Q: How does an antibody grip a surface that mixes charged and oily side chains, when burying a charge means stripping away its water? The target here is a GYD domain-containing protein from Syntrophorhabdus aromaticivorans.

Target sequence: MPIYIMISTLTDEGRKTLKKHPDRIEEVNREIENMGAKVLAQYAVLGQYDFINILDAPNNEAIAKISIELGSRGTIQIVTLPAIPVDEFIEKWGT

Starting antibody Fv: VH: QVQLQQSGAELARPGASVKLSCKATGYTFSSYEMQWVKQRPGQGMEWIGAILLGWGIIRYTQKFKGKATLTADKSSSTAFMQLRSLASEDSAVYYCARDLSLKNGKYVEYWGQGTTLTVSS VL: QAVVTQESALTTSPGETVTLTCRSSTGAITEYQVVNWVQEKPDHLFTGLIGGMSYRMPGVPARFSGSLIGDKAALTITGAQTEDEAIYFCALPHNLQWVFGGGTKLTVL

Here is the predicted structure of the unmutated complex.
């Protein structure tokens, strides 16, 4: 099951939008789902990043489409990491 | 082959708790979501939540937060659902189901046989 | 709150083609969305038929197919058989949760 960690930072425009319309987070979740991914977990985080989303997506192309669509609105910057659970990583080495 | 074997029928009193189990075979248990679904006669299907043990991710429908607790044990490949503060509306058949997102959008789903819970005075 | 709507009942005959639909209250279903179709037969026998819109589960007869028709997900049974009499549910993700339709009772006379 390909899992992705999507890390996003709000732009100034993104902060203004979210302040006025906090339900925008749920609208974005539906947009992600409409593009073929599932949101498994999401966190508002403190520090240099603003949100972390854990996504189940079929392939890199789906993630790229989501990143371009969301990022093109000028409200967020996105970094996405493909991820392997540590237990699966360890089991691959057979010890 | 993927198989999900659920625990047997339960009879409980109002106010009690019950723990239902779902033993999985035929795949890497911790790598796939195990979902739980409630079916009452004439009321369709309700998704309760899911657990992805390898990521420590547990999700619930808002209605079932505080009612249901999902856990899992990797060594026995068994998922559990505890239902607390039982009431008559908790009488239903409960299913576990495993899903998998495959390459190219292939999403596969396997179901357990169901566990009947009856809550009566 | 999302609502997934299906026909409550459909009747067909052996050999006929029948199409069941699945509509979301929150908007058009897209070609990329994950939509699962599940069959319920008597004694609570649940079988996954279609996953991810159009992927037929192993062992599911080829007469079952999933597709997008307009803004709805569709399950098509080409050449229905009497054993296809069952209740059919669709389910799709919405805001981190799965939402099931109310189910379509298919009668094959």
């Amino acid at each position: 099951m390909p899992i992705y960690i999507m890390i996003s930072t709000l732009t100034d425009e993104g902060r203004k939008t979210l302040k006025k319309h906090p339900d925008r987070i749920e609208e974005v979740n539906r947009e992600i789902e409409n593009m073929g991914a599932k949101v498994l977990a999401q966190y508002a985080v403190l520090g240099q990043y603003d949100f972390i989303n854990i996504l189940d997506a079929p392939n890199n192309e789906a993630i790229a489409k989501i990143s371009i669509e969301l990022g093109s609105r000028g409200t967020i910057q996105i970094v996405t990491l493909p991820a392997i659970p540590v237990d699966e990583f360890i089991e691959k080495w057979g010890t | 082959q993927v198989q999900l074997q659920q625990s047997g029928a339960e009879l409980a009193r109002p106010g009690a708790s019950v723990k239902l189990s779902c033993k999985a075979t035929g795949y890497t248990f911790s790598s796939y979501e195990m979902q739980w679904v409630k079916q009452r006669p004439g009321q369709g299907m309700e998704w309760i939540g899911a657990i992805l043990l390898g990521w420590g991710i547990i999700r619930y429908t808002q209605k079932f937060k505080g009612k249901a607790t999902l856990t899992a044990d990797k060594s026995s490949s068994t998922a559990f659902m505890q239902l607390r503060s039982l009431a008559s509306e908790d009488s239903a058949v409960y299913y576990c189901a495993r899903d998998l997102s495959l390459k190219n959008g292939k999403y596969v789903e396997y179901w357990g046989q169901g566990t009947t819970l009856t809550v009566s005075s | 709150q999302a609502v997934v709507t299906q026909e409550s009942a459909l009747t067909t005959s052996p050999g006929e083609t029948v199409t069941l639909t699945c509509r979301s209250s929150t908007g058009a279903i897209t070609e990329y969305q994950v939509v699962n179709w599940v069959q319920e037969k008597p004694d609570h026998l649940f079988t996954g038929l279609i996953g991810g819109m159009s992927y037929r589960m192993p062992g599911v007869p080829a007469r079952f197919s999933g597709s997008l028709i307009g803004d709805k997900a569709a399950l098509t049974i080409t050449g229905a058989q009497t054993e296809d009499e069952a209740i059919y549910f669709c389910a799709l993700p919405h805001n981190l949760q799965w939402v099931f339709g109310g189910g379509t009772k298919l009668t094959v006379l």

A: Structures and outcomes alike are a model's predictions for each variant, not measurements. HC and LC mark the binder's heavy and light chains, each numbered sequentially.

Q: Step 1 is LC P93E in CDR-L3. The starting design, our first reference, has no reliable pose to read contacts from. Is the variant worse at binding?

A: Yes, it is predicted to be worse. It also lacks a reliable pose, so contacts cannot say why.

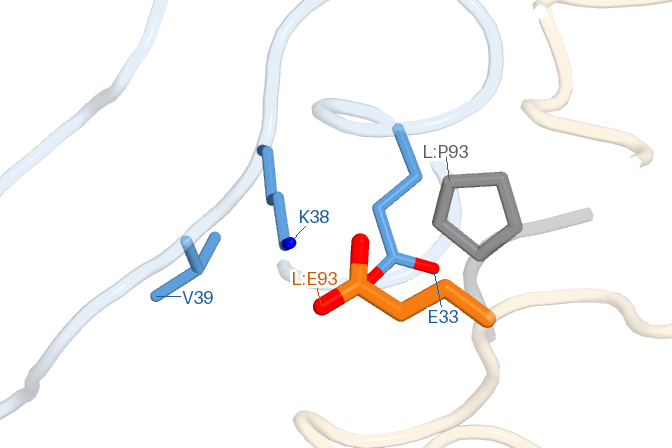
LC P93E near target E33, K38 and V39, with the old side chain gray, the new one orange and target residues blue. Dashes in these pictures mark polar contacts in a single prediction; the text counts only contacts that most of the models share.

Q: Can you tell me whether HC W55Y/D99Y, in CDR-H2 and CDR-H3, damages the interface?

A: Yes, predicted binding suffers. One aromatic ring shrinks and another replaces an acid, but placement stays uncertain and neither change can be singled out.

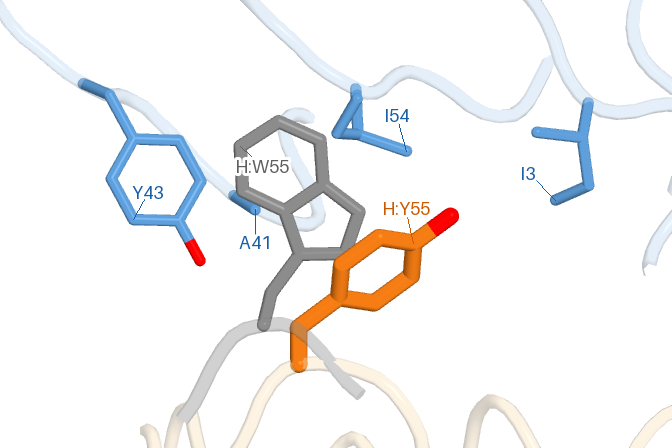
HC W55Y near target I3, A41, Y43 and I54, with the old binder laid onto the new pose.

Q: What's HC L52V/LC T26V, in CDR-H2 and CDR-L1, likely to do to binding?

A: Diminish it, by the prediction. The valines yield no settled pose to interpret, and the starting design remains the reference.

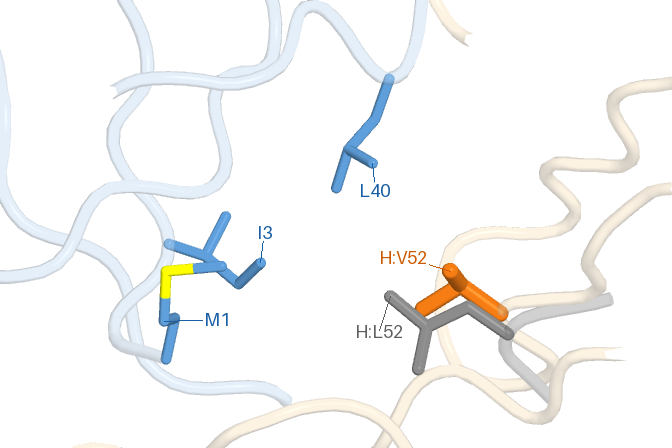
HC L52V near target M1, I3 and L40.

Q: Does LC T26W/H94D, in CDR-L1 and CDR-L3, leave binding intact?

A: Yes, and predicted binding improves greatly. A credible pose appears, in which LC W26 lies against target R30, on a helix, while LC D94 forms a salt bridge with it. Arginine suits both an aromatic face and a carboxylate, so either change could be responsible. This becomes the reference.

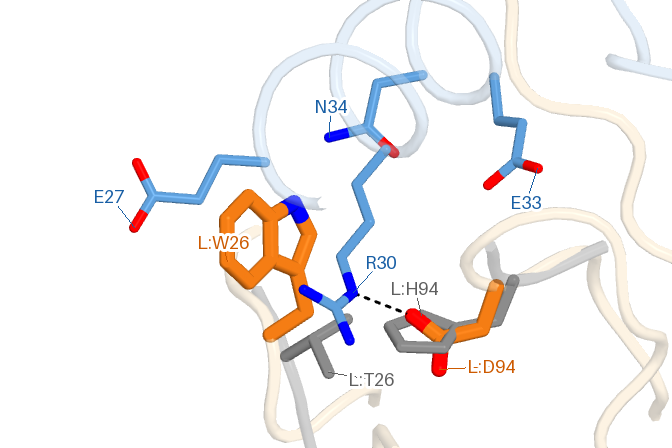
LC T26W/H94D near target E27, R30, E33 and N34.

Q: HC R59 in CDR-H2 rests on target L40. LC L96 in CDR-L3 touches target N29, V39 and A41, and its backbone hydrogen bonds to target E33. What happens when the binder carries HC R59F/LC L96Y?

A: Modelled binding deteriorates sharply, and the pose becomes unreliable. The rings may fit poorly where flexible or smaller side chains sat, though their effects cannot be separated.

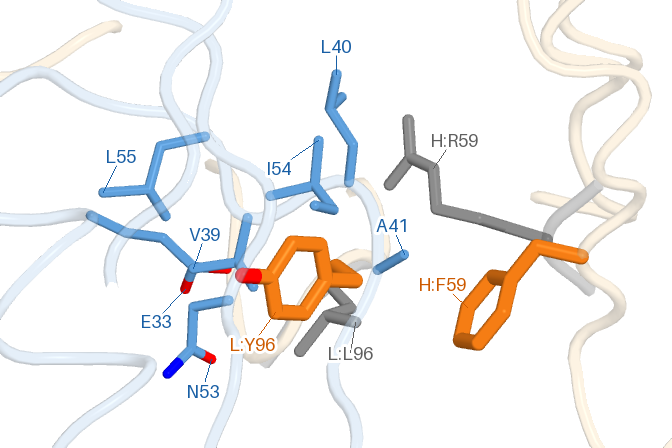
HC R59F/LC L96Y laid onto the earlier pose, near target E33, V39, L40, A41 and I54.

Q: HC W55 covers target I3, I5, I54, A83 and P85. What is the consequence of HC W55N?

A: Decline, predicted to be large. No dependable pose remains. Small, polar asparagine presumably cannot replace a broad indole on this hydrophobic patch.

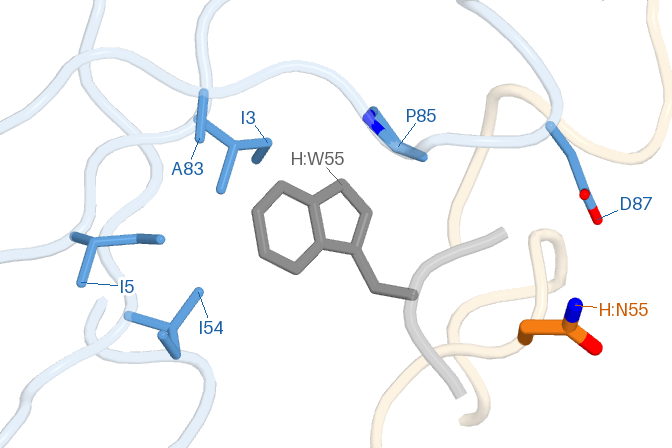
HC W55N laid onto the earlier pose, near target I3, I5, I54, A83 and P85.

Q: HC Y107 in CDR-H3 grazes target P58, and LC Q33 in CDR-L1 touches and hydrogen bonds to target N34. Is HC Y107R/LC Q33E worse than the reference?

A: Yes, far worse in the prediction. HC R107 forms a salt bridge with target D56 but presses against positive target K38, which HC R59 also approaches. LC E33 only brushes target E33 and N34, while HC S101 gains contact with target M1. Charge repulsion and the lost hydrogen bond are both plausible causes.

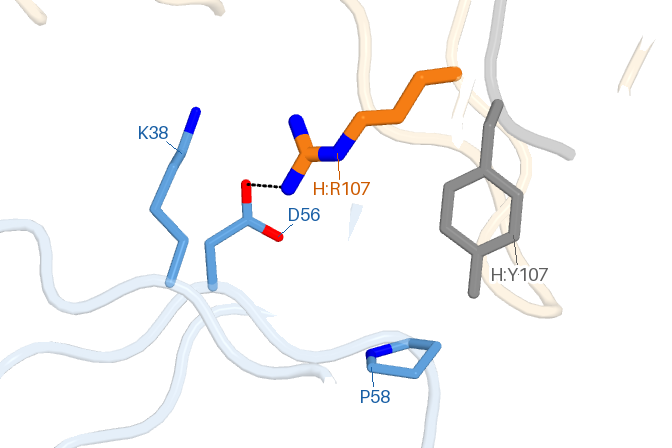
HC Y107R near target K38, D56 and P58.

Q: HC E33 in CDR-H1 makes a salt bridge with target K38, and HC G54 in CDR-H2 just reaches target P85. Does HC E33I/G54I damage the interface?

A: Yes, binding is expected to suffer badly, and the binder loses its settled placement. Removing the lysine's partner may be the cause, or bulk in place of glycine may disturb the loop.

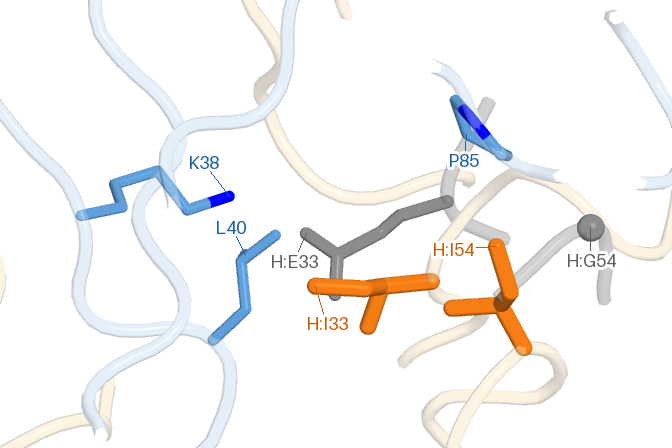
HC E33I/G54I near target K38, L40 and P85.

Q: What's LC Q33L likely to do, given that glutamine's hydrogen bond to target N34?

A: Enhance binding, according to the model. LC L33 gives up the bond but lies against target E33 and N34. Covering the carbon portions of these helix residues may be worth more than a hydrogen bond that water can also supply. The change joins the reference.

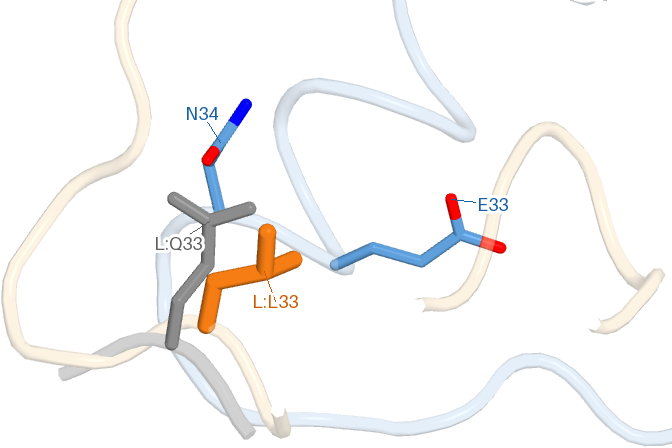
LC Q33L near target E33 and N34.

Q: HC K103 in CDR-H3 leans on target M1 and P2. Does HC K103E leave binding intact?

A: No, it impairs predicted binding. The glutamate finds no lasting contact, HC L100 loses its backbone hydrogen bond to target K38, and HC L102 leaves target A37 and K38. HC R59 also nears that lysine. The loop seems to loosen, and new CDR-L1 contacts with target N34 and K65 apparently do not compensate.

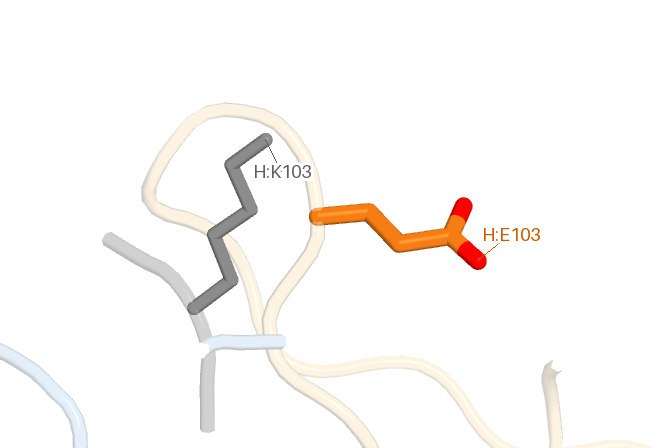
HC K103E, with the old binder laid onto the new pose and no target residue close enough to draw.

Q: HC G105, in the same loop, skims target P58. What happens with HC G105T?

A: Computed binding deteriorates. The threonine has no steady partner and HC L102 loses target A37, although the LC A28 backbone gains a hydrogen bond to target N34. Glycine may allow a loop shape that branched threonine resists.

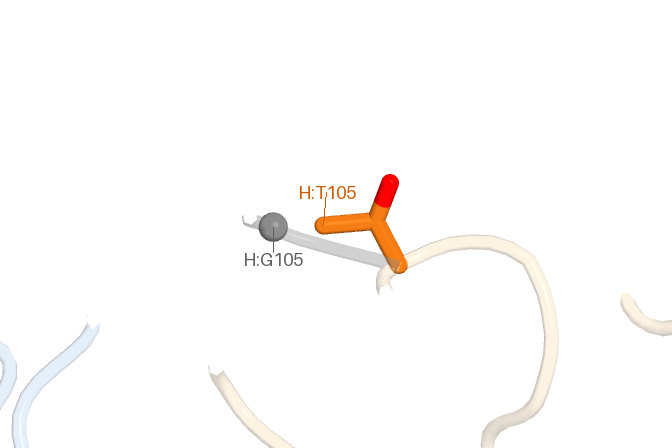
HC G105T, with the old binder laid onto the new pose and no target residue within drawing range.

Q: LC Y32 in CDR-L1 sits on target M35. LC N95 in CDR-L3 touches target E26 and R30, and hydrogen bonds to target N29 and, through its backbone, target E33. A verdict on LC Y32A/N95E?

A: Decline, and a steep one as modelled. LC A32 still meets target M35, and LC E95 keeps the hydrogen bonds but leaves target R30. LC D94 now lies close to target E33, and CDR-H3 sheds contacts with target P2, A37 and K38. Extra negative charge beside an acidic helix may hurt, as may losing the ring.

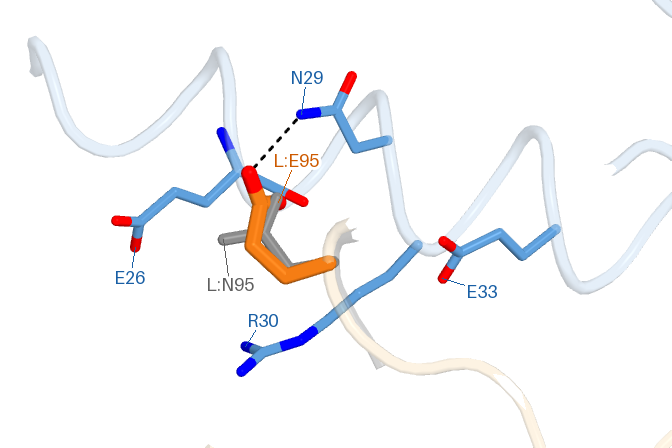
LC N95E near target E26, N29, R30 and E33.

Q: Is LC Y32S alone, at that same contact with target M35, worse than the reference?

A: Yes, it is predicted to be worse. Serine still touches the methionine, but HC L100 loses its backbone hydrogen bond to target K38. Tyrosine may help steady the wider pose, though the local contacts do not explain the result.

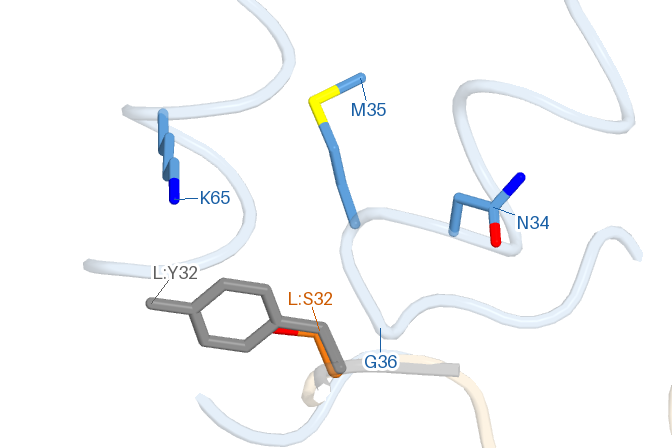
LC Y32S near target N34, M35, G36 and K65.

Q: Can you tell me whether HC G54P/LC Y32F, at the positions beside target P85 and M35, damages the interface?

A: Yes, modelled binding suffers. Proline rests on target P85 and phenylalanine on target M35. HC W55 loses target I5 and I54, HC L52 gains target M1, HC R59 nears target K38, and framework HC K74 switches its salt bridge from target E91 to D87. A stiffened loop or the missing hydroxyl could be responsible.

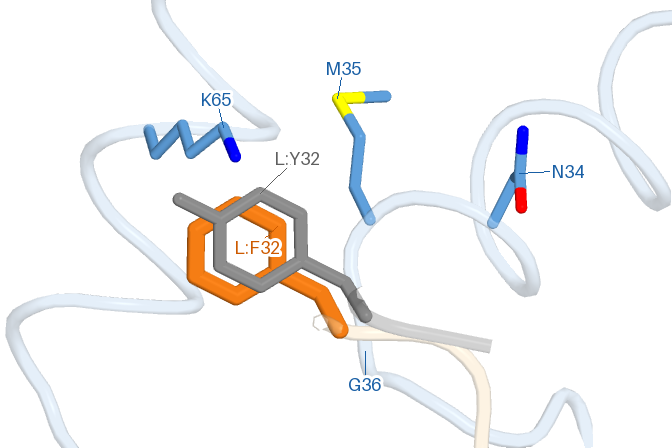
LC Y32F near target N34, M35, G36 and K65.

Q: HC Y32 in CDR-H1 hardly reaches target M1, and LC W98 in CDR-L3 only grazes target K38. What's HC Y32S/LC W98E likely to do?

A: Enhance predicted binding, so both changes enter the reference. LC E98 forms a salt bridge with target K38, while HC S32 stays marginal. The charge pair is the likelier cause, but it is not tested alone. HC N104 also gains a hydrogen bond to target N59, and HC L52 meets target M1. The gain comes despite HC R59 nearing target K38, HC I57 leaving target A41, and HC W55 leaving target I5 and I54.

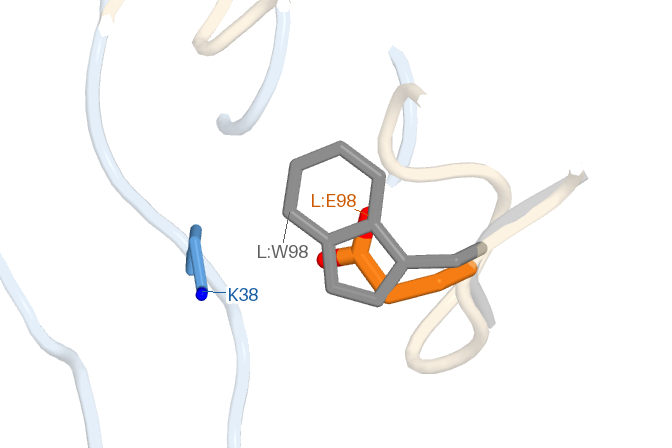
LC W98E near target K38.

Q: LC L96 still touches target N29, V39 and A41, with its backbone bonded to target E33. What is the consequence of LC L96I?

A: None to speak of in the prediction, so the reference stands. Isoleucine keeps the backbone bond and the contact with target V39, which may be enough for an aliphatic residue of this size.

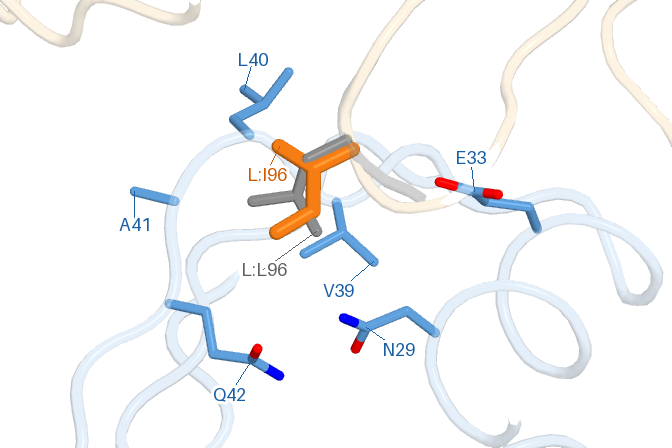
LC L96I near target N29, E33, V39, L40 and A41.

Q: Which design is best overall?

A: The one carrying HC Y32S and LC T26W/Q33L/H94D/W98E. It is predicted to bind far better than the start, with a confidently modelled interface.

Its sequence: VH: QVQLQQSGAELARPGASVKLSCKATGYTFSSSEMQWVKQRPGQGMEWIGAILLGWGIIRYTQKFKGKATLTADKSSSTAFMQLRSLASEDSAVYYCARDLSLKNGKYVEYWGQGTTLTVSS VL: QAVVTQESALTTSPGETVTLTCRSSWGAITEYLVVNWVQEKPDHLFTGLIGGMSYRMPGVPARFSGSLIGDKAALTITGAQTEDEAIYFCALPDNLQEVFGGGTKLTVL

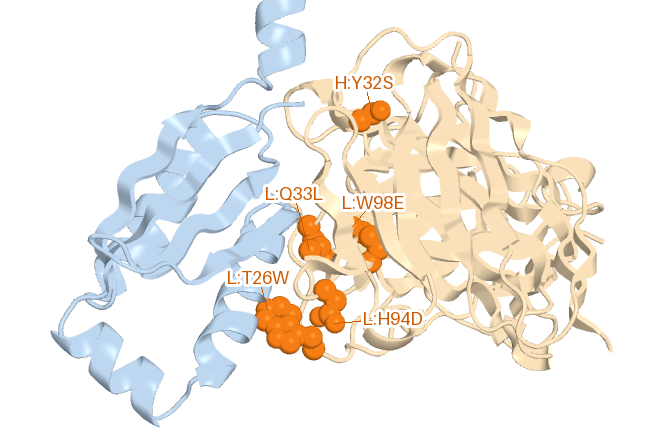
The whole final complex, with the target pale blue, the binder pale orange and side chains that differ from the start as orange spheres.

Q: So what does this target want from a binder?

A: The predictions favor acids facing its basic residues: LC D94 at target R30, with aromatic LC W26 alongside, and HC E33 and LC E98 at target K38. That support comes from paired changes. Single changes favor a large aromatic at HC 55, over target I3, A83, I84 and P85, and leucine at LC 33 against the helix. LC 96 accepts leucine or isoleucine beside target V39.

They also favor keeping LC Y32, HC K103 and HC G105 and, less certainly, HC G54 and neutral LC N95. They disfavor a small polar residue on the hydrophobic patch and, more tentatively, added positive charge beside target K38, further acids near target E26 and E33, and aromatic rings at HC 59 and LC 96 together.